# Shaping a minibinder for a bacterial kinase target

A phenylalanine, set in a loop just past a run of closely spaced cysteines, is the landmark of this site. It belongs to a bacterial protein annotated as a serine/threonine protein kinase, possibly just one domain of it. Every structure and binding effect described here comes from computation, and none is measured.

Target sequence: MQLHEHFKRSEFQCKCGCGFDTVDAELLYVLIKLRAEFNAVVHIYSGSRCRIHNGNIDGSEKSLHLIGRAADVAVEGVHPDIIADYFEDHYPQMYGIGRYVGRTHIDTRKNQARWDYRVKQ

Starting binder, 91 residues: GELEYAVYFFLDLNETNEKILLDYFGKADEELLELFKKFIAVREKYLAENPDKGGLLTMEDLENNPELKKAYEEFEDLMDEVVDEEEPEDA

Structure prediction before any mutation:
Amino acid sequence: MQLHEHFKRSEFQCKCGCGFDTVDAELLYVLIKLRAEFNAVVHIYSGSRCRIHNGNIDGSEKSLHLIGRAADVAVEGVHPDIIADYFEDHYPQMYGIGRYVGRTHIDTRKNQARWDYRVKQ
Amino acid sequence: GELEYAVYFFLDLNETNEKILLDYFGKADEELLELFKKFIAVREKYLAENPDKGGLLTMEDLENNPELKKAYEEFEDLMDEVVDEEEPEDA
Repeated sequence: MQLHEHFKRSEFQCKCGCGFDTVDAELLYVLIKLRAEFNAVVHIYSGSRCRIHNGNIDGSEKSLHLIGRAADVAVEGVHPDIIADYFEDHYPQMYGIGRYVGRTHIDTRKNQARWDYRVKQ
Repeated sequence: GELEYAVYFFLDLNETNEKILLDYFGKADEELLELFKKFIAVREKYLAENPDKGGLLTMEDLENNPELKKAYEEFEDLMDEVVDEEEPEDA
């Protein structure tokens, strides 16, 4: 199912194959704006996660991936730090933004959260 | 159509997604679970009454249906309180 011109529902599906693929509309809107800003392909490395998959990858028990409000993304040809800076500049007092090697986490929590795992493998 | 602000639970909510979300909210908070169930029921009624909708609803749909808007806002307000009080870590 096509959620938007540039985003298919299957891109957000839990990687374990269980079929969980819910997508928060606020998150989708954030990603649509990201795509428009950089005019480049947005890669969804992780979207929805069921509890089993989230546990298997040592995800937080309260991860917003568990309810489709988070995505780990990269933008083709754009450094992940630039993407994280973009999110922080546009959403300075809200959302969870996490910096990782090769990707950026974004979630639509109301209270600001920021973290950095770039030195973690 | 206009997709700039589609409400989270107006996207295609299939049996798999519903089951998983019911489990999540049921473990998180009993009142939140009940508000989620109420919102689903009101949403399904609205979609049945508006068959031209493809399950992708907007804030305009909420503004045009007070029962739907109330159910959504009650659920969303509590969800934000329960979810937002947690740790920033996300592995």

Initially, the binder's first helix lies against the target's Phe20, Arg51, Leu66 and Ile67, while its fourth helix and tail reach Leu64, Arg69 and Trp115. A script chooses the substitutions, all in the binder. Each mutant is built on and compared with the current lead, the best design so far.

1. Q: What does Y24R do in the first helix? A: It is predicted to impair binding, so the starting design stays. Tyr24 rests on the target's Leu66 and Ile67, whereas the mutant cannot be placed reliably. A positive charge probably suits neither these greasy residues nor the target's nearby Arg51.

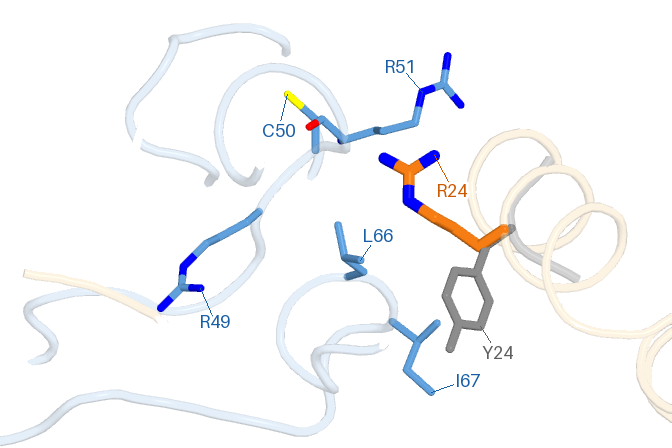
Y24R near the target's Arg51, Leu66 and Ile67, with the old side chain gray, the new one orange and target residues blue. Each close-up shows one of several predicted models, with close polar atoms joined by dashes; the text follows the consensus of the predictions, so the two can differ.

2. Q: How does A91T fare at the end of the tail? A: Predicted binding is essentially unchanged, and it is not kept. Alanine and threonine both only graze the target, around Arg103, so little seems at stake.

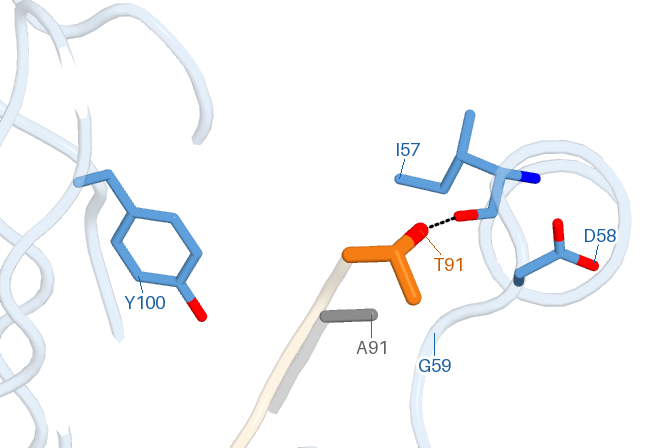
A91T beside the target's Ile57, Asp58 and Tyr100.

3. Q: What about F9N, A28M, D84N and A91Q together? A: This better predicted binder becomes the current lead. Asn9 and Met28 now brush the target, Gln91 remains peripheral, and Asn84 gives up aspartate's hydrogen bond to the target's Lys110 backbone. These faint contacts do not explain the gain.

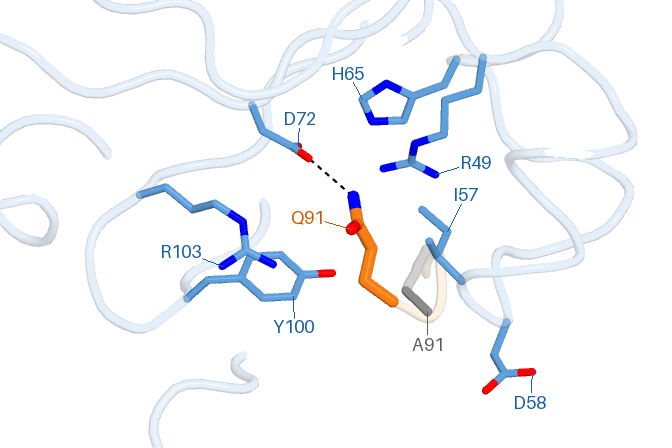
A91Q near the target's Arg49, Ile57, Tyr100 and Arg103.

4. Q: What happens with E2P and E89K, near opposite ends? A: The pair is expected to enhance affinity and is kept. Position 2 stays out of steady contact. Lys89 loses glutamate's salt bridge to the target's Arg109 but escapes a like charge at Asp107. Binder residues 84 and 85 gain backbone hydrogen bonds with the target's Lys62, so a resettled tail may be responsible.

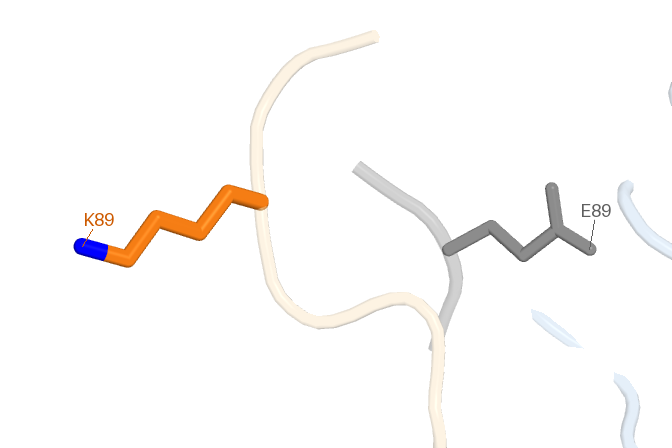
E89K, with the old binder laid onto the new pose and no target residue close enough to draw.

5. Q: What follows from N17K, V83A, E85K and E86A? A: The mutant is far inferior by the score and is dropped. No trustworthy pose emerges. Asn17 had hydrogen-bonded to the target's Asp21 while packing on Phe20 and Thr22, a fit that long lysine may not reproduce. The other substitutions also alter residues touching the target, so blame is unassigned.

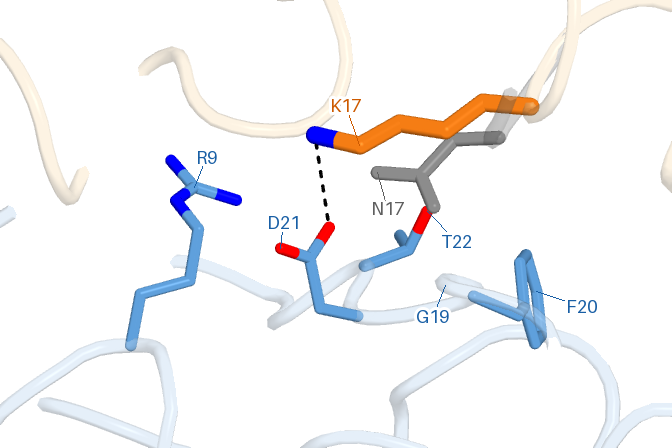
N17K at the target's Phe20, Asp21 and Thr22.

6. Q: How do Y24N, K27S, E76K and E85K combine? A: They are predicted to improve binding and give the new lead. The pose shifts, and Asn24's compact amide hydrogen-bonds to the target backbone at Arg49, Arg51 and Leu66. Met28 settles onto the target's Leu66 and Ile67, and Ser27 removes a positive charge beside Arg51. These gains plausibly outweigh Lys85 losing contact and Lys76 turning a salt bridge with the target's Arg69 into repulsion.

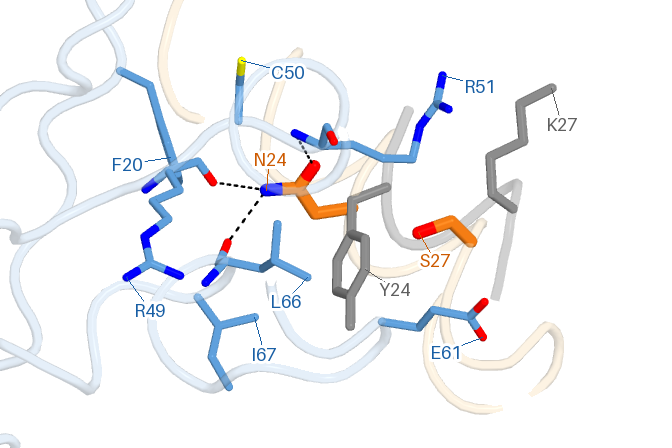
Y24N and K27S near the target's Arg49, Arg51, Leu66 and Ile67.

7. Q: What comes of the loop substitutions Y8S, L11F, N14K and E87N? A: The result is a poorer predicted binder and is set aside. Lys14 gains a salt bridge to the target's Asp21. However, Phe11 loses leucine's packing on Ala25 and backbone bond to Val23, and Asn87 loses a backbone bond to Ser60. The new charge pair apparently cannot compensate.

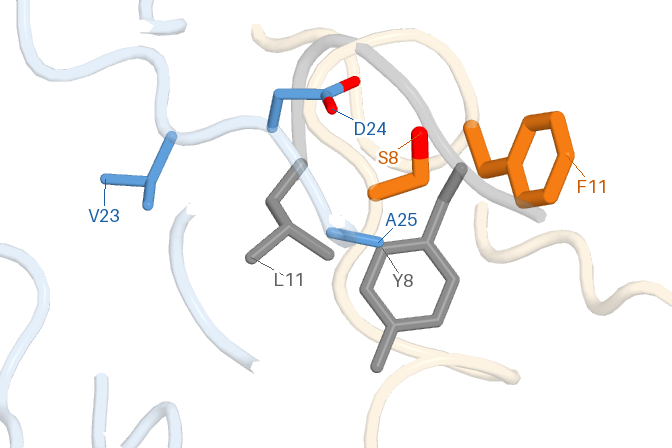
Y8S and L11F near the target's Val23, Asp24 and Ala25, with the old binder laid onto the new pose.

8. Q: What does M79S do in the fourth helix? A: It is expected to reduce affinity, so Met79 stays. Methionine packs on the target's Ile67, while serine hydrogen-bonds to Arg69 instead. That bond seems a poor trade for hydrophobic cover.

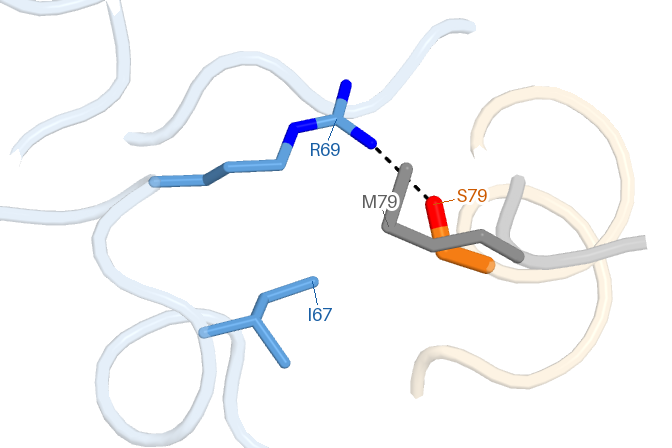
M79S beside the target's Ile67 and Arg69.

9. Q: How does the pairing of F25H and V83A fare? A: It is inferior by the score and is discarded. His25 still meets the target's Ile67 and Ala83 still meets Leu64, but the binder's Val82 leaves Lys62. A more polar ring and a smaller side chain probably cover these hydrophobic partners less well.

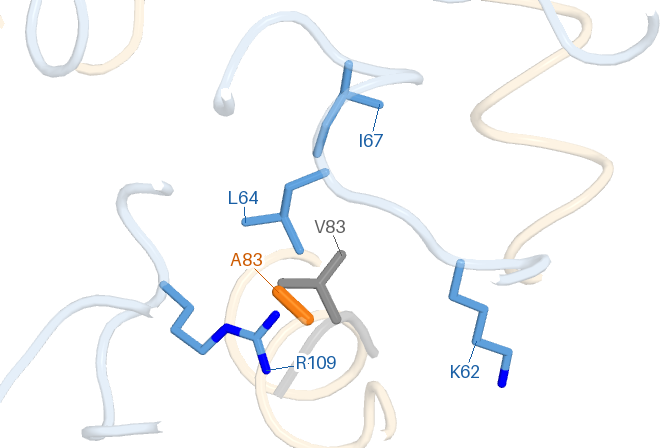
V83A near the target's Lys62, Leu64 and Ile67.

10. Q: What about V82M with K89A? A: Binding is predicted to weaken, and the lead stands. Met82 loses valine's contact with the target's Lys62, and position 89 moves from Ser60 to Trp115. The binder's opening loop also slips off the target's Tyr29 and Ala25, suggesting a widespread loosening.

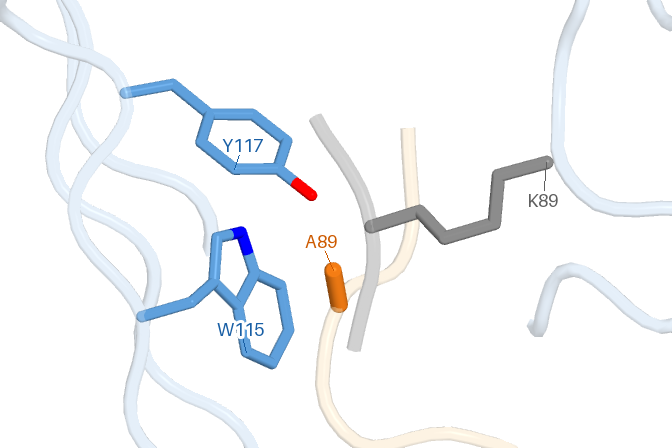
K89A near the target's Trp115 and Tyr117, with the old binder laid onto the new pose.

11. Q: What is the effect of M79F? A: It makes a far poorer predicted binder and is rejected. Phenylalanine packs on the target's Ile67 and Arg69, but the binder's Asn24 loses its bond to the Arg49 backbone and Glu4 leaves Tyr29. Together with serine's result, this suggests the spot needs a side chain that is flexible as well as hydrophobic.

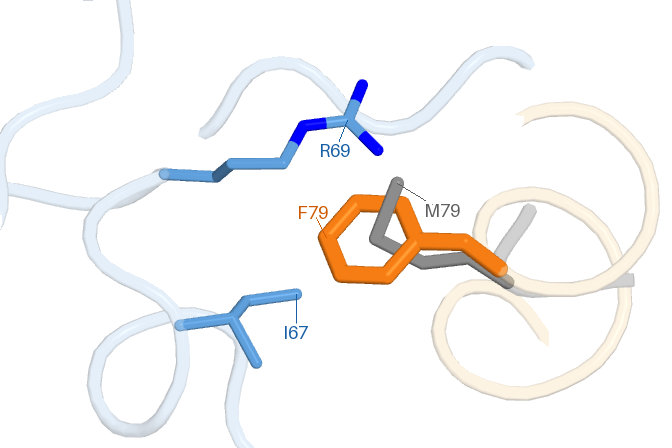
M79F beside the target's Ile67 and Arg69.

12. Q: What do A6E, N24Y, N84Y and E87G do together? A: They are expected to reduce affinity sharply, and none is kept. The pose shifts, and the restored Tyr24 packs on the target's Arg51, Leu66 and Ile67 without asparagine's backbone bonds. Tyr84 loses the bond to the target's Asn111. Position 24 is a plausible culprit, though it is not isolated.

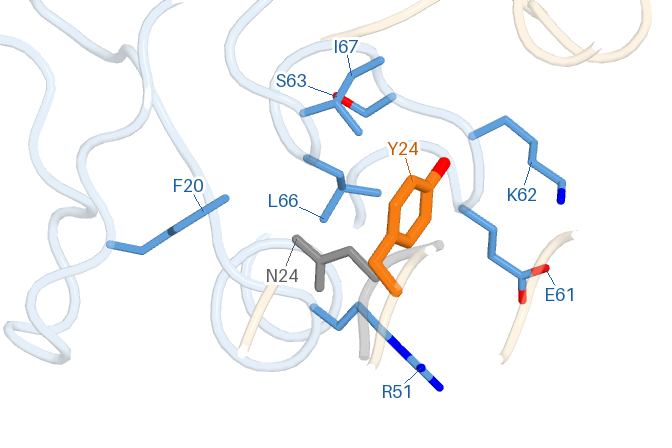
N24Y among the target's Arg51, Leu66 and Ile67.

13. Q: How do L3F, N14L, I20V and L56H fare? A: Predicted binding is severely impaired, so the lead holds. Phe3 loses leucine's contact with the target's Tyr29, and positions 14 and 56 lose their slight contacts. Val20 still touches the target's Phe20 and Cys50, but the binder's Asn17 stops packing on Thr22. Several modest losses may add up.

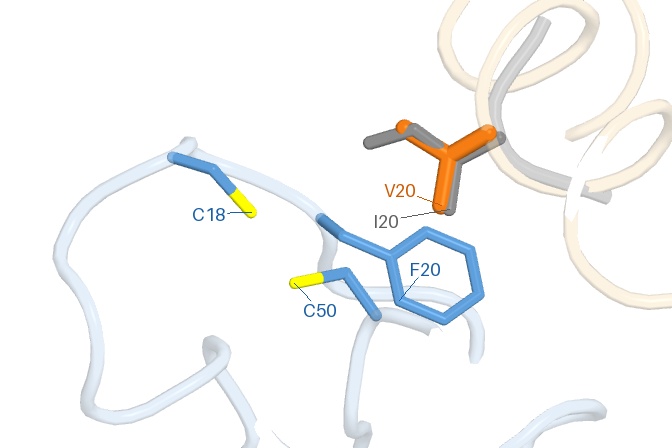
I20V against the target's Cys18, Phe20 and Cys50.

14. Q: What happens with N17Q and N24K in the first helix? A: This mutant is much inferior by the score and is not carried forward. Its placement is uncertain. Both asparagines had hydrogen-bonded to target backbone, Asn17 at Asp21 and Asn24 around Arg51. Glutamine may overreach, and lysine brings positive charge toward an arginine, so either could be responsible.

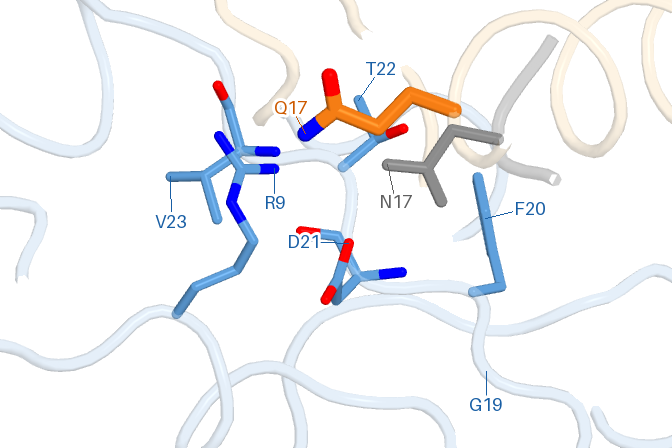
N17Q near the target's Phe20, Asp21 and Thr22, with the mutant laid onto the earlier design's pose.

15. Q: What results from D12S, L21V, N24F and D90E? A: A much poorer predicted binder results, and it is dropped. Again there is no dependable pose. Serine cannot keep Asp12's salt bridge to the target's Arg9, valine shortens a side chain lying on Phe20 and Ile67, and phenylalanine lacks Asn24's hydrogen-bonding amide. Asp90 had only skimmed the surface.

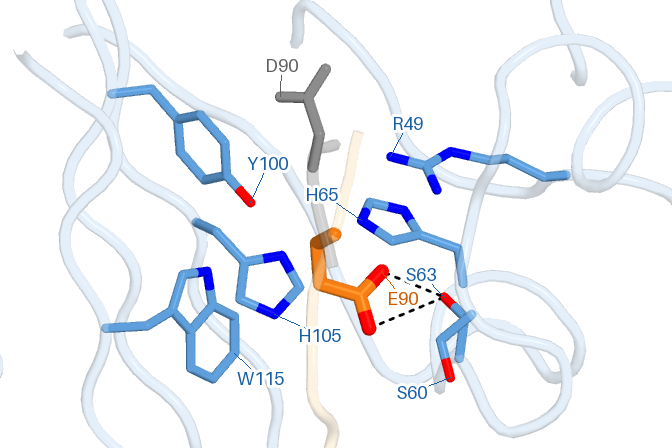
D90E near the target's Ser60, Tyr100 and Trp115.

16. Q: What does E86S do in the tail? A: It is expected to enhance affinity and takes the lead. Glutamate had bonded to the target's Glu61 backbone. Serine instead hydrogen-bonds to Ser60 and the Lys62 backbone, keeping its own backbone bond to Arg109. A short, neutral hydroxyl probably fits this loop better than another acid beside Glu61, even though the binder's Asn84 and Pro88 lose bonds elsewhere.

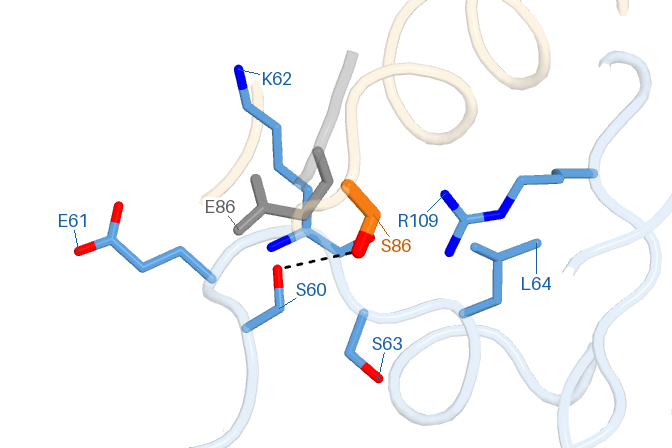
E86S near the target's Ser60, Glu61, Lys62 and Arg109.

The E86S mutant is the best design overall, a far better predicted binder than the start, with a confidently modelled interface. It carries E2P, F9N, Y24N, K27S, A28M, E76K, D84N, E85K, E86S, E89K and A91Q.

Final sequence: GPLEYAVYNFLDLNETNEKILLDNFGSMDEELLELFKKFIAVREKYLAENPDKGGLLTMEDLENNPELKKAYEEFKDLMDEVVNKSEPKDQ

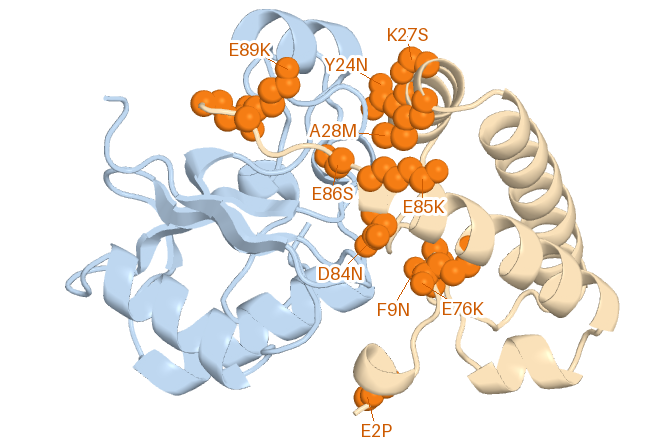
The final complex, with the target pale blue, the binder pale orange and side chains that differ from the start as orange spheres.

What does this target want? The predictions favor hydrophobic cover over its Phe20, Leu64, Leu66 and Ile67, supplied by the binder's Ile20, Leu21, Phe25, Met28, Met79 and Val83. They also favor short polar side chains that reach the target's backbone: Asn17 at Asp21, Asn24 at Arg49, Arg51 and Leu66, and Ser86 at Lys62. Around the edges, the binder's Asp23 and Asp80 pair with the target's Arg51 and Arg69, while leucines at binder positions 3 and 11 cover Ala25 and Leu28.

The predictions disfavor positive charge at binder position 24, and either serine or a rigid ring at 79. Less certainly, since these changes come only in groups, they argue against lengthening Asn17, replacing Asn24 or Leu3 or Leu11 with an aromatic residue, and trimming the hydrophobic side chains.